# Nanobody mutations against a Verrucomicrobiota [Fe-S]-binding protein

The target was an [Fe-S]-binding protein from Verrucomicrobiota: MTTPTTHSGSTGPKVGSEKLVKLSEAAASHLMGLLQKKEYPMGALKVSVVGGGCSGLQYQMELVPGAGPKDIVVESRGVRISVDPKSAVFISGSEVDFSTDLLKGGFRVTNPNARATCSCGDSFST

The starting nanobody, numbered sequentially along its chain: QVQLQESGGGLVQAGGSLRLSCAASGRILYPYAHGWFRQAPGTEREFVAAIEWDETETYYADSVKGRFTISIDKAKNTVYLQMNSLKPEDTAVYYCAADAEDEDTYADVYWGQGTQVTVSS

The predicted pose of the binder on its target:
Amino acid sequence: MTTPTTHSGSTGPKVGSEKLVKLSEAAASHLMGLLQKKEYPMGALKVSVVGGGCSGLQYQMELVPGAGPKDIVVESRGVRISVDPKSAVFISGSEVDFSTDLLKGGFRVTNPNARATCSCGDSFST
Amino acid sequence: QVQLQESGGGLVQAGGSLRLSCAASGRILYPYAHGWFRQAPGTEREFVAAIEWDETETYYADSVKGRFTISIDKAKNTVYLQMNSLKPEDTAVYYCAADAEDEDTYADVYWGQGTQVTVSS
């Protein structure tokens, strides 16, 4: 058993707050169900910013069994979000939402620090 | 407490150049990435450029590609934004941001106070 990670050690992921990124109630509820189905007891939603979307940037979201060692981890509404350091700069202040809208259903990111991002290249994987 | 300080803003004629600097003070031990954002009056803040501290990847908004260059001087713990071929549309307050640990040793993203860039026609 490894020693639990603390902010003073530098072993394991860093802890962030909901100021960095948060989940809506709908997103958290949906993710809890998905994480239970995957049987990921330390699971998280990994959020990354990549290139190639219609505004030059897009979000990649993935369920992961645990956060990476360099990631920043935020717990929001009982669900862990994991963000790599470069992506944290882009997404600071963002909210991840989930919609069952027939036309625009799925996960979406609302980012107050950038122009409205196009979701046409964003992805979610399990 | 972590503080970011922008400098290098000012008034410049269209077609001119400016270099913005973002220096970190306080207890920034391991910056992971830096970014530049800007906001003009009556608009939302928009992304301009970002760079990973290890310099492996850079990112630019389409409106500035080919004109702006982000870079790092690790010895000075300073990030630069070289702005060439400036246009009146580039007029804004420019903010830098960085990953940093706060006083409670939580990782978060911190912002500078901004520096004004005004491009006259």

All structures and effects described here were computed, and none was confirmed by experiment.

## 1. Binder positions 59 and 99

This variant had phenylalanine in place of both Tyr59 (CDR2) and Asp99 (CDR3). Tyr59 had rested against target Lys86 and Phe90, and Asp99 against target Pro85 and Val89. The variant was predicted to bind about as avidly as the parent sequence, which was kept.

Phe59 met target Val49, Val50, Gly51, Leu57 and Lys86, while Phe99 reached Leu20, Ile72 and Ala88. Both rings found nonpolar partners, but contacts lost by binder Tyr32 and Ala107 may have offset this.

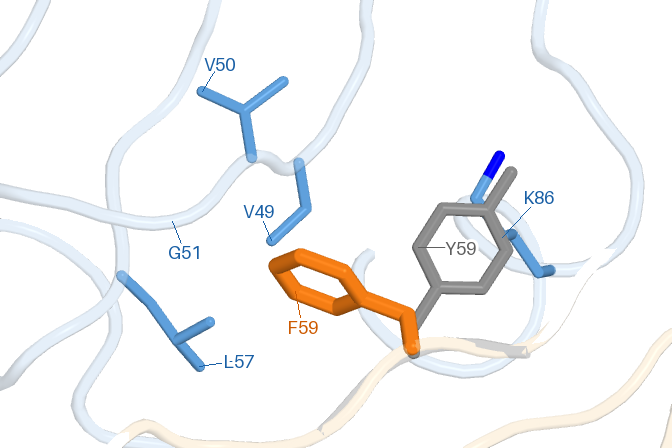
Phenylalanine (orange) in place of Tyr59 (gray, old binder overlaid on the new pose), with target Val49, Val50, Gly51, Leu57 and Lys86 in blue. Throughout, dashed lines are the polar contacts of just the one model drawn; the text follows the consensus of the predictions, so the two can differ.

## 2. Binder positions 107 and 109

Two CDR3 mutations put proline in place of Ala107 and threonine in place of Val109. Ala107 had touched target Lys14 and Ile72 and shared a backbone hydrogen bond with Val15. Val109 had sat against target Ala88, Val89 and Ser92. The computed verdict was destabilizing for binding, so the parent stayed.

No reliable pose emerged. Proline lacks a backbone NH and may have disrupted the pairing with Val15, or threonine may have been too polar for its surroundings.

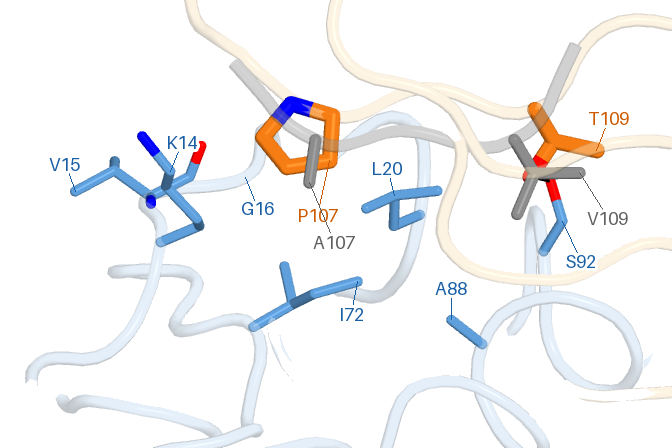
Proline and threonine in place of Ala107 and Val109, with target Lys14, Val15, Ile72, Ala88 and Ser92.

## 3. Binder positions 104 and 109

Serine went in place of Asp104, which had no steady target partner, and leucine in place of Val109, beside target Ala88, Val89 and Ser92. The predicted effect on binding was detrimental, and both were dropped.

The complex could not be modelled with confidence. Position 109 was the likelier cause, since it lay in the interface, where leucine's extra length might not fit.

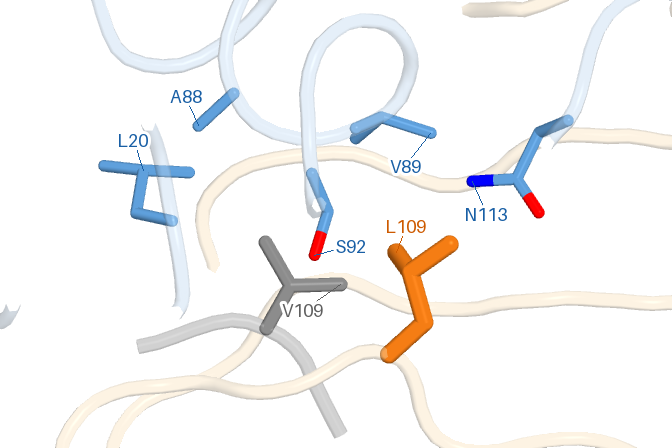
Leucine in place of Val109, with target Leu20, Ala88, Val89 and Ser92.

## 4. Binder positions 101 and 106

This variant carried lysine in place of Glu101, which had formed a salt bridge with target Lys14, and serine in place of Tyr106, which had leaned on target Val15. The pair was predicted to harm binding and was discarded.

The binder's placement became uncertain. Charge reversal near Lys14 and loss of nonpolar bulk beside Val15 were both plausible causes.

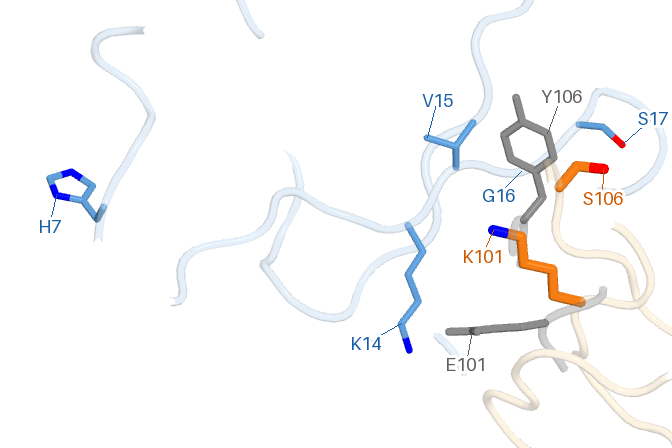
Lysine and serine in place of Glu101 and Tyr106, with target Lys14, Val15, Gly16 and Ser17.

## 5. Binder positions 52 and 105

Aspartate went in place of Glu52, a CDR2 salt-bridge partner of target Lys86, and glycine in place of Thr105, which had no lasting contact. The binder was now expected to bind more readily, and it became the parent sequence.

Asp52 lay against Lys86 and hydrogen-bonded to its backbone, despite the like charge of target Asp84 nearby. Gly105 grazed target Val15, and binder Glu101 lost its salt bridge. A closer fit at 52 or a more flexible CDR3 may have outweighed the lost ion pairs.

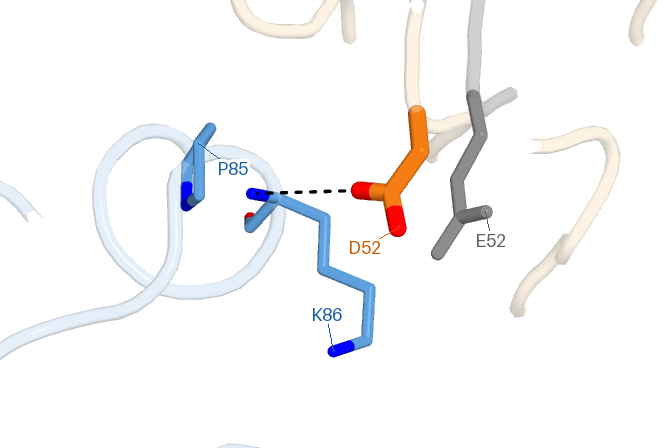
Aspartate in place of Glu52, with target Pro85 and Lys86.

## 6. Binder positions 99 and 101

Glutamine went in place of Asp99, which had brushed target Ile72, Pro85, Ala88 and Val89, and leucine in place of Glu101, by then without a steady partner. This variant was predicted to bind far less avidly than the parent and was set aside.

There was no trustworthy pose, and the parent's sparse contacts here did not explain so large a drop.

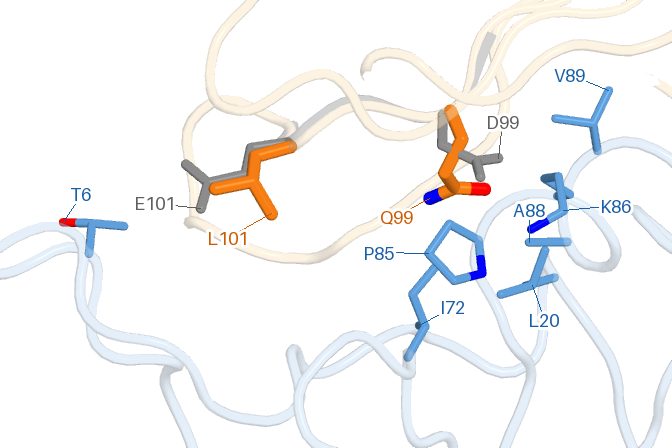
Glutamine and leucine in place of Asp99 and Glu101, with target Ile72, Pro85, Ala88 and Val89.

## 7. Binder positions 52 and 107

The mutations were proline in place of Asp52 and leucine in place of Ala107. These residues had hydrogen-bonded to the backbones of target Lys86 and Val15, respectively, and Ala107 had also touched Ile72. The modelled verdict was strongly destabilizing, leaving the parent unchanged.

No dependable complex formed. Proline could have distorted CDR2, while leucine may have crowded the close backbone pairing at 107.

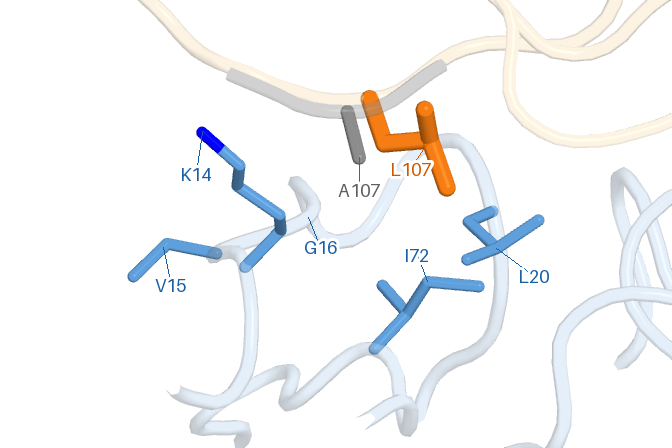
Leucine in place of Ala107, with target Lys14, Val15, Leu20 and Ile72.

## 8. Binder positions 30 and 99

Arginine went in place of Tyr30, a CDR1 residue that had skimmed target Ser8 and Ser10. Leucine went in place of Asp99, which had lightly touched target Ile72, Pro85, Ala88 and Val89. The computed effect on binding was favorable, and both were carried forward.

Leu99 nestled among target Leu20, Ile72, Pro85 and Ala88, whereas Arg30 approached the like charge of Lys14. Replacing a carboxylate in a nonpolar patch was the more plausible benefit, although it was not isolated and phenylalanine there had brought no net gain in variant 1.

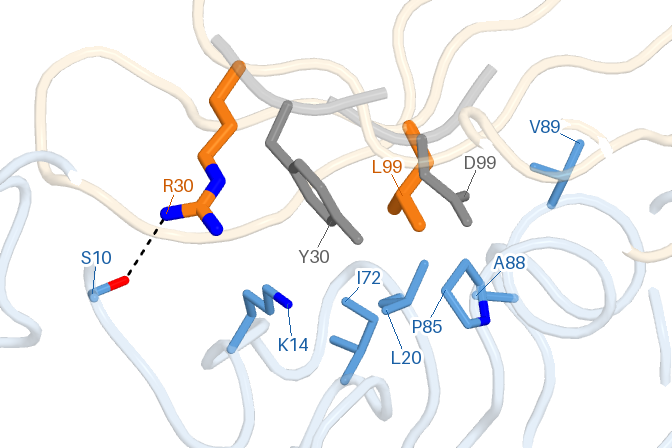
Leucine and arginine in place of Asp99 and Tyr30, with target Lys14, Leu20, Ile72, Pro85 and Ala88.

## 9. Binder positions 34, 57 and 104

Serine went in place of His34, Glu57 and Asp104. His34 had grazed target Val89, Glu57 had formed a salt bridge with target Lys86 while close to Asp84, and Asp104 had no steady contact. Together these were predicted to benefit binding, giving a new parent sequence.

Ser57 hydrogen-bonded to Lys86, perhaps keeping a polar link while relieving repulsion from Asp84. Contacts at 34 and 104 were essentially unchanged. That Ser104 was tolerated here pointed further toward Leu109 as the problem in variant 3.

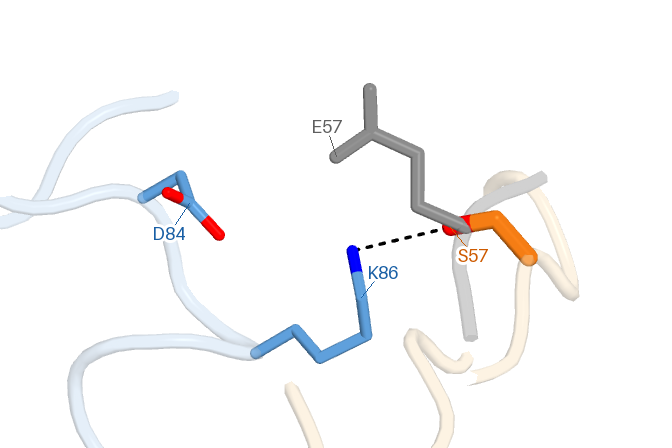
Serine in place of Glu57, with target Asp84 and Lys86.

## 10. Binder positions 32 and 99

This variant had asparagine in place of Tyr32, which had contacted target Lys14 and Pro85, and isoleucine in place of Leu99, which had met Leu20, Ile72, Pro85 and Ala88. It was expected to bind much as before, so the parent was retained.

Asn32 kept only Pro85, and Ile99 settled on Ala88 and Val89. New contacts from binder Ala50 and Asp62 may have compensated for those lost.

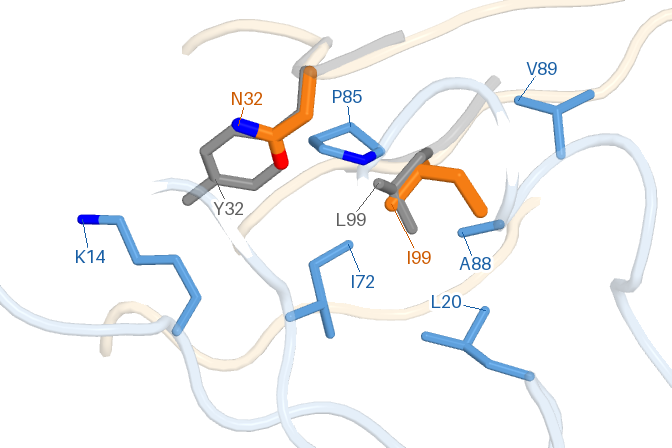
Isoleucine and asparagine in place of Leu99 and Tyr32, with target Lys14, Ile72, Pro85, Ala88 and Val89.

## 11. Binder positions 52, 58, 106 and 109

The mutations were isoleucine in place of Asp52, leucine in place of Thr58 and Tyr106, and tyrosine in place of Val109. Asp52 and Thr58 had brushed target Lys86, Tyr106 had covered target Val15, Gly16 and Ser17, and Val109 had met Leu20 and Ser92. Binding was predicted to be far less avid than the parent's, and none was kept.

The pose was unresolved. A bulky ring at 109 and loss of the acid near Lys86 were reasonable suspects, but the four mutations could not be separated.

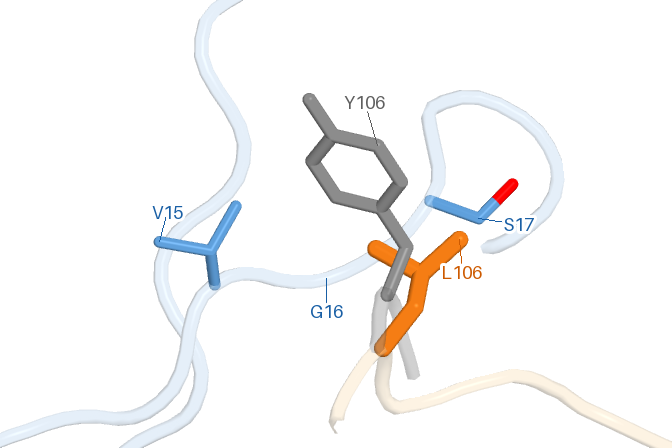
Leucine in place of Tyr106, with target Val15, Gly16 and Ser17.

## 12. Binder positions 33, 35 and 51

Proline went in place of Ala33, alanine in place of Gly35 and methionine in place of Ile51. Ala33 had rested on target Pro85, while Gly35 and Ile51 had grazed target Val89 and Lys86, respectively. The predicted verdict was severely destabilizing, and the parent stood.

Pro33 and Ala35 kept their partners, but Met51 had none. Elsewhere, binder Tyr32 lost target Lys14, Ser57 lost its hydrogen bond and Leu99 lost target Leu20. The mutations may have shifted the loops that presented these side chains.

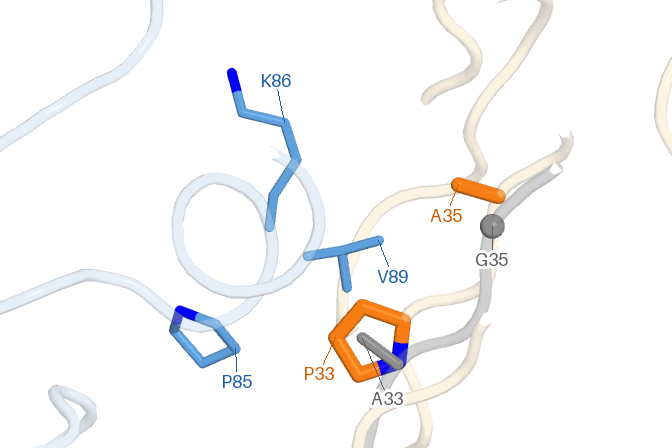
Proline and alanine in place of Ala33 and Gly35, with target Pro85, Lys86 and Val89.

## 13. Binder positions 55 and 108

Aspartate went in place of Glu55, which had only just reached target Lys70. Glutamate went in place of Asp108, which had touched target Ser17 and formed a salt bridge with Lys19. The modelled effect was favorable, and this variant became the parent sequence.

Binder Asp55 and Asp54 both formed salt bridges with Lys70, while Glu108 hydrogen-bonded to Ser17. Better charge pairing in CDR2 may have outweighed the loss of CDR3 contacts with target Lys19 and Leu20.

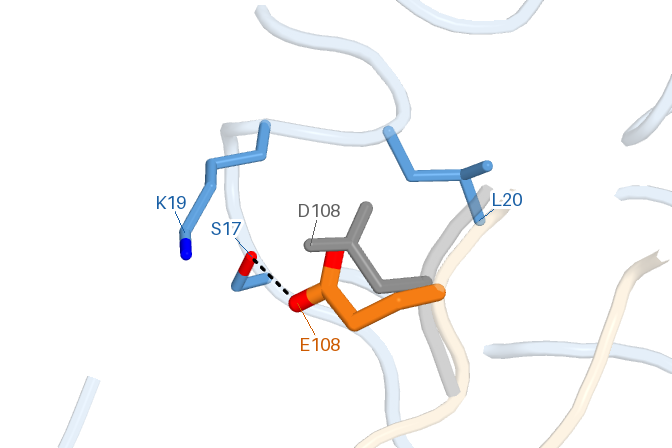
Glutamate in place of Asp108, with target Ser17, Lys19 and Leu20.

## 14. Binder positions 101, 105, 106 and 109

This variant put threonine in place of Glu101, histidine in place of Gly105, phenylalanine in place of Tyr106 and tyrosine in place of Val109. Glu101 had hydrogen-bonded to target His7, Gly105 had brushed Val15, and Val109 had touched Ser92. Tyr106 had contacted the target's N-terminus and its Val15 to Ser17 stretch. The set was predicted to be highly detrimental and was rejected.

No convincing pose remained. Tyr109 had again accompanied a large drop, suggesting limited room there, though the other mutations could have contributed.

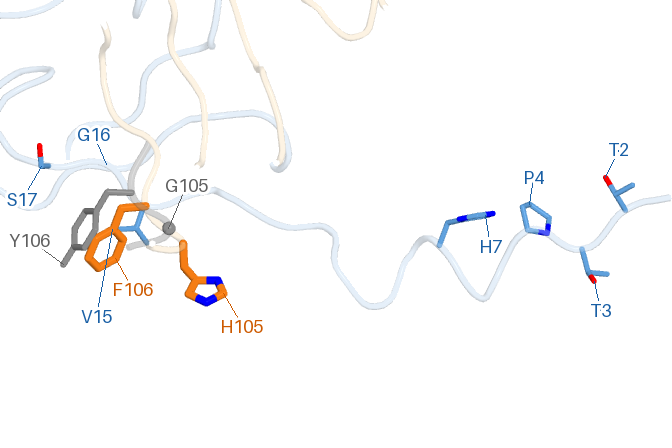
Phenylalanine and histidine in place of Tyr106 and Gly105, with target Thr2, Pro4, Val15, Gly16 and Ser17.

## 15. Binder positions 32, 50, 100 and 106

Leucine went in place of Tyr32 and Tyr106, and isoleucine in place of Ala50 and Ala100. Tyr32 had touched target Lys14, Ala50 had touched Lys86, and Ala100 had no steady partner. Tyr106 had spanned target Met1, Thr2, Pro4 and Val15 to Ser17. The binder was now predicted to bind more readily, and all four were kept.

Ile50 reached target Val89 and Phe90 as well as Lys86, plausibly filling a hydrophobic gap. Leu106 retained Val15 and Gly16, Leu32 made only light contacts, and Ile100 had no steady one. The gain came despite losing the N-terminal contacts and the Asp55 salt bridge, and it suggested that Leu106 alone had not caused the drop in variant 11.

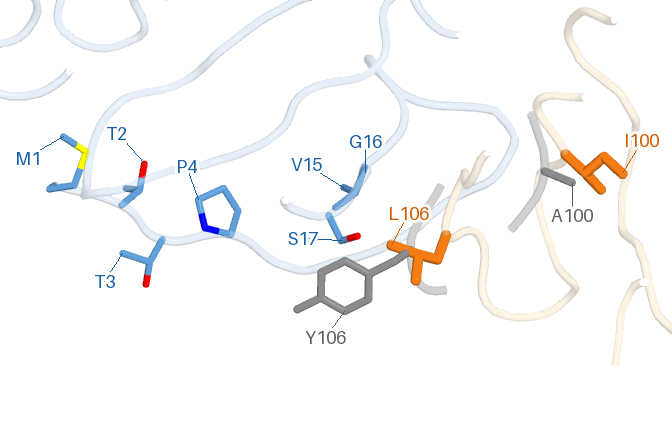
Leucine and isoleucine in place of Tyr106 and Ala100, with target Met1, Thr2, Pro4, Val15, Gly16 and Ser17.

## The best design and the target's preferences

Variant 15, which also inherited the mutations of variants 5, 8, 9 and 13, was the best overall. Its interface was confidently modelled, and it was predicted to bind far better than the starting nanobody.

Its sequence was: QVQLQESGGGLVQAGGSLRLSCAASGRILRPLASGWFRQAPGTEREFVAIIDWDDTSTYYADSVKGRFTISIDKAKNTVYLQMNSLKPEDTAVYYCAALIEDESGLAEVYWGQGTQVTVSS

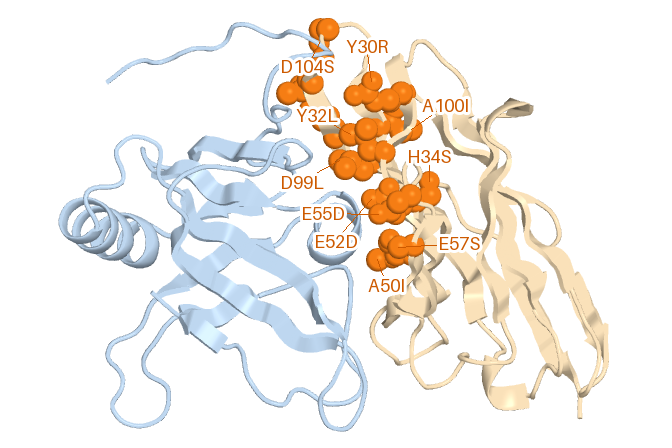
The final complex, with the target pale blue, the binder pale orange and side chains differing from the start as orange spheres.

Because mutations always came in groups, preferences at single positions remained inferences. The predictions favored nonpolar cover for the target's Pro85 to Phe90 helix and neighboring Ile72, supplied by Ile50 and Leu99 alongside framework Phe37 and Phe47. Around target Lys86 and Lys70, they favored short polar side chains: Asp52, Ser57 and Asp54. In CDR3, they favored leucine or tyrosine at 106 against target Val15, a small Ala107 pairing with that residue's backbone, and a compact Val109 beside target Ser92. Framework Glu44, Arg45 and Trp111 completed the interface at target Asn113 and Arg115.

Every variant that replaced Glu101, Ala107 or Val109 was predicted to bind worse, as were those with proline at 33 or with proline or isoleucine at 52. The predictions therefore favored avoiding these changes, and preserving loop shape and close nonpolar fit over any single salt bridge.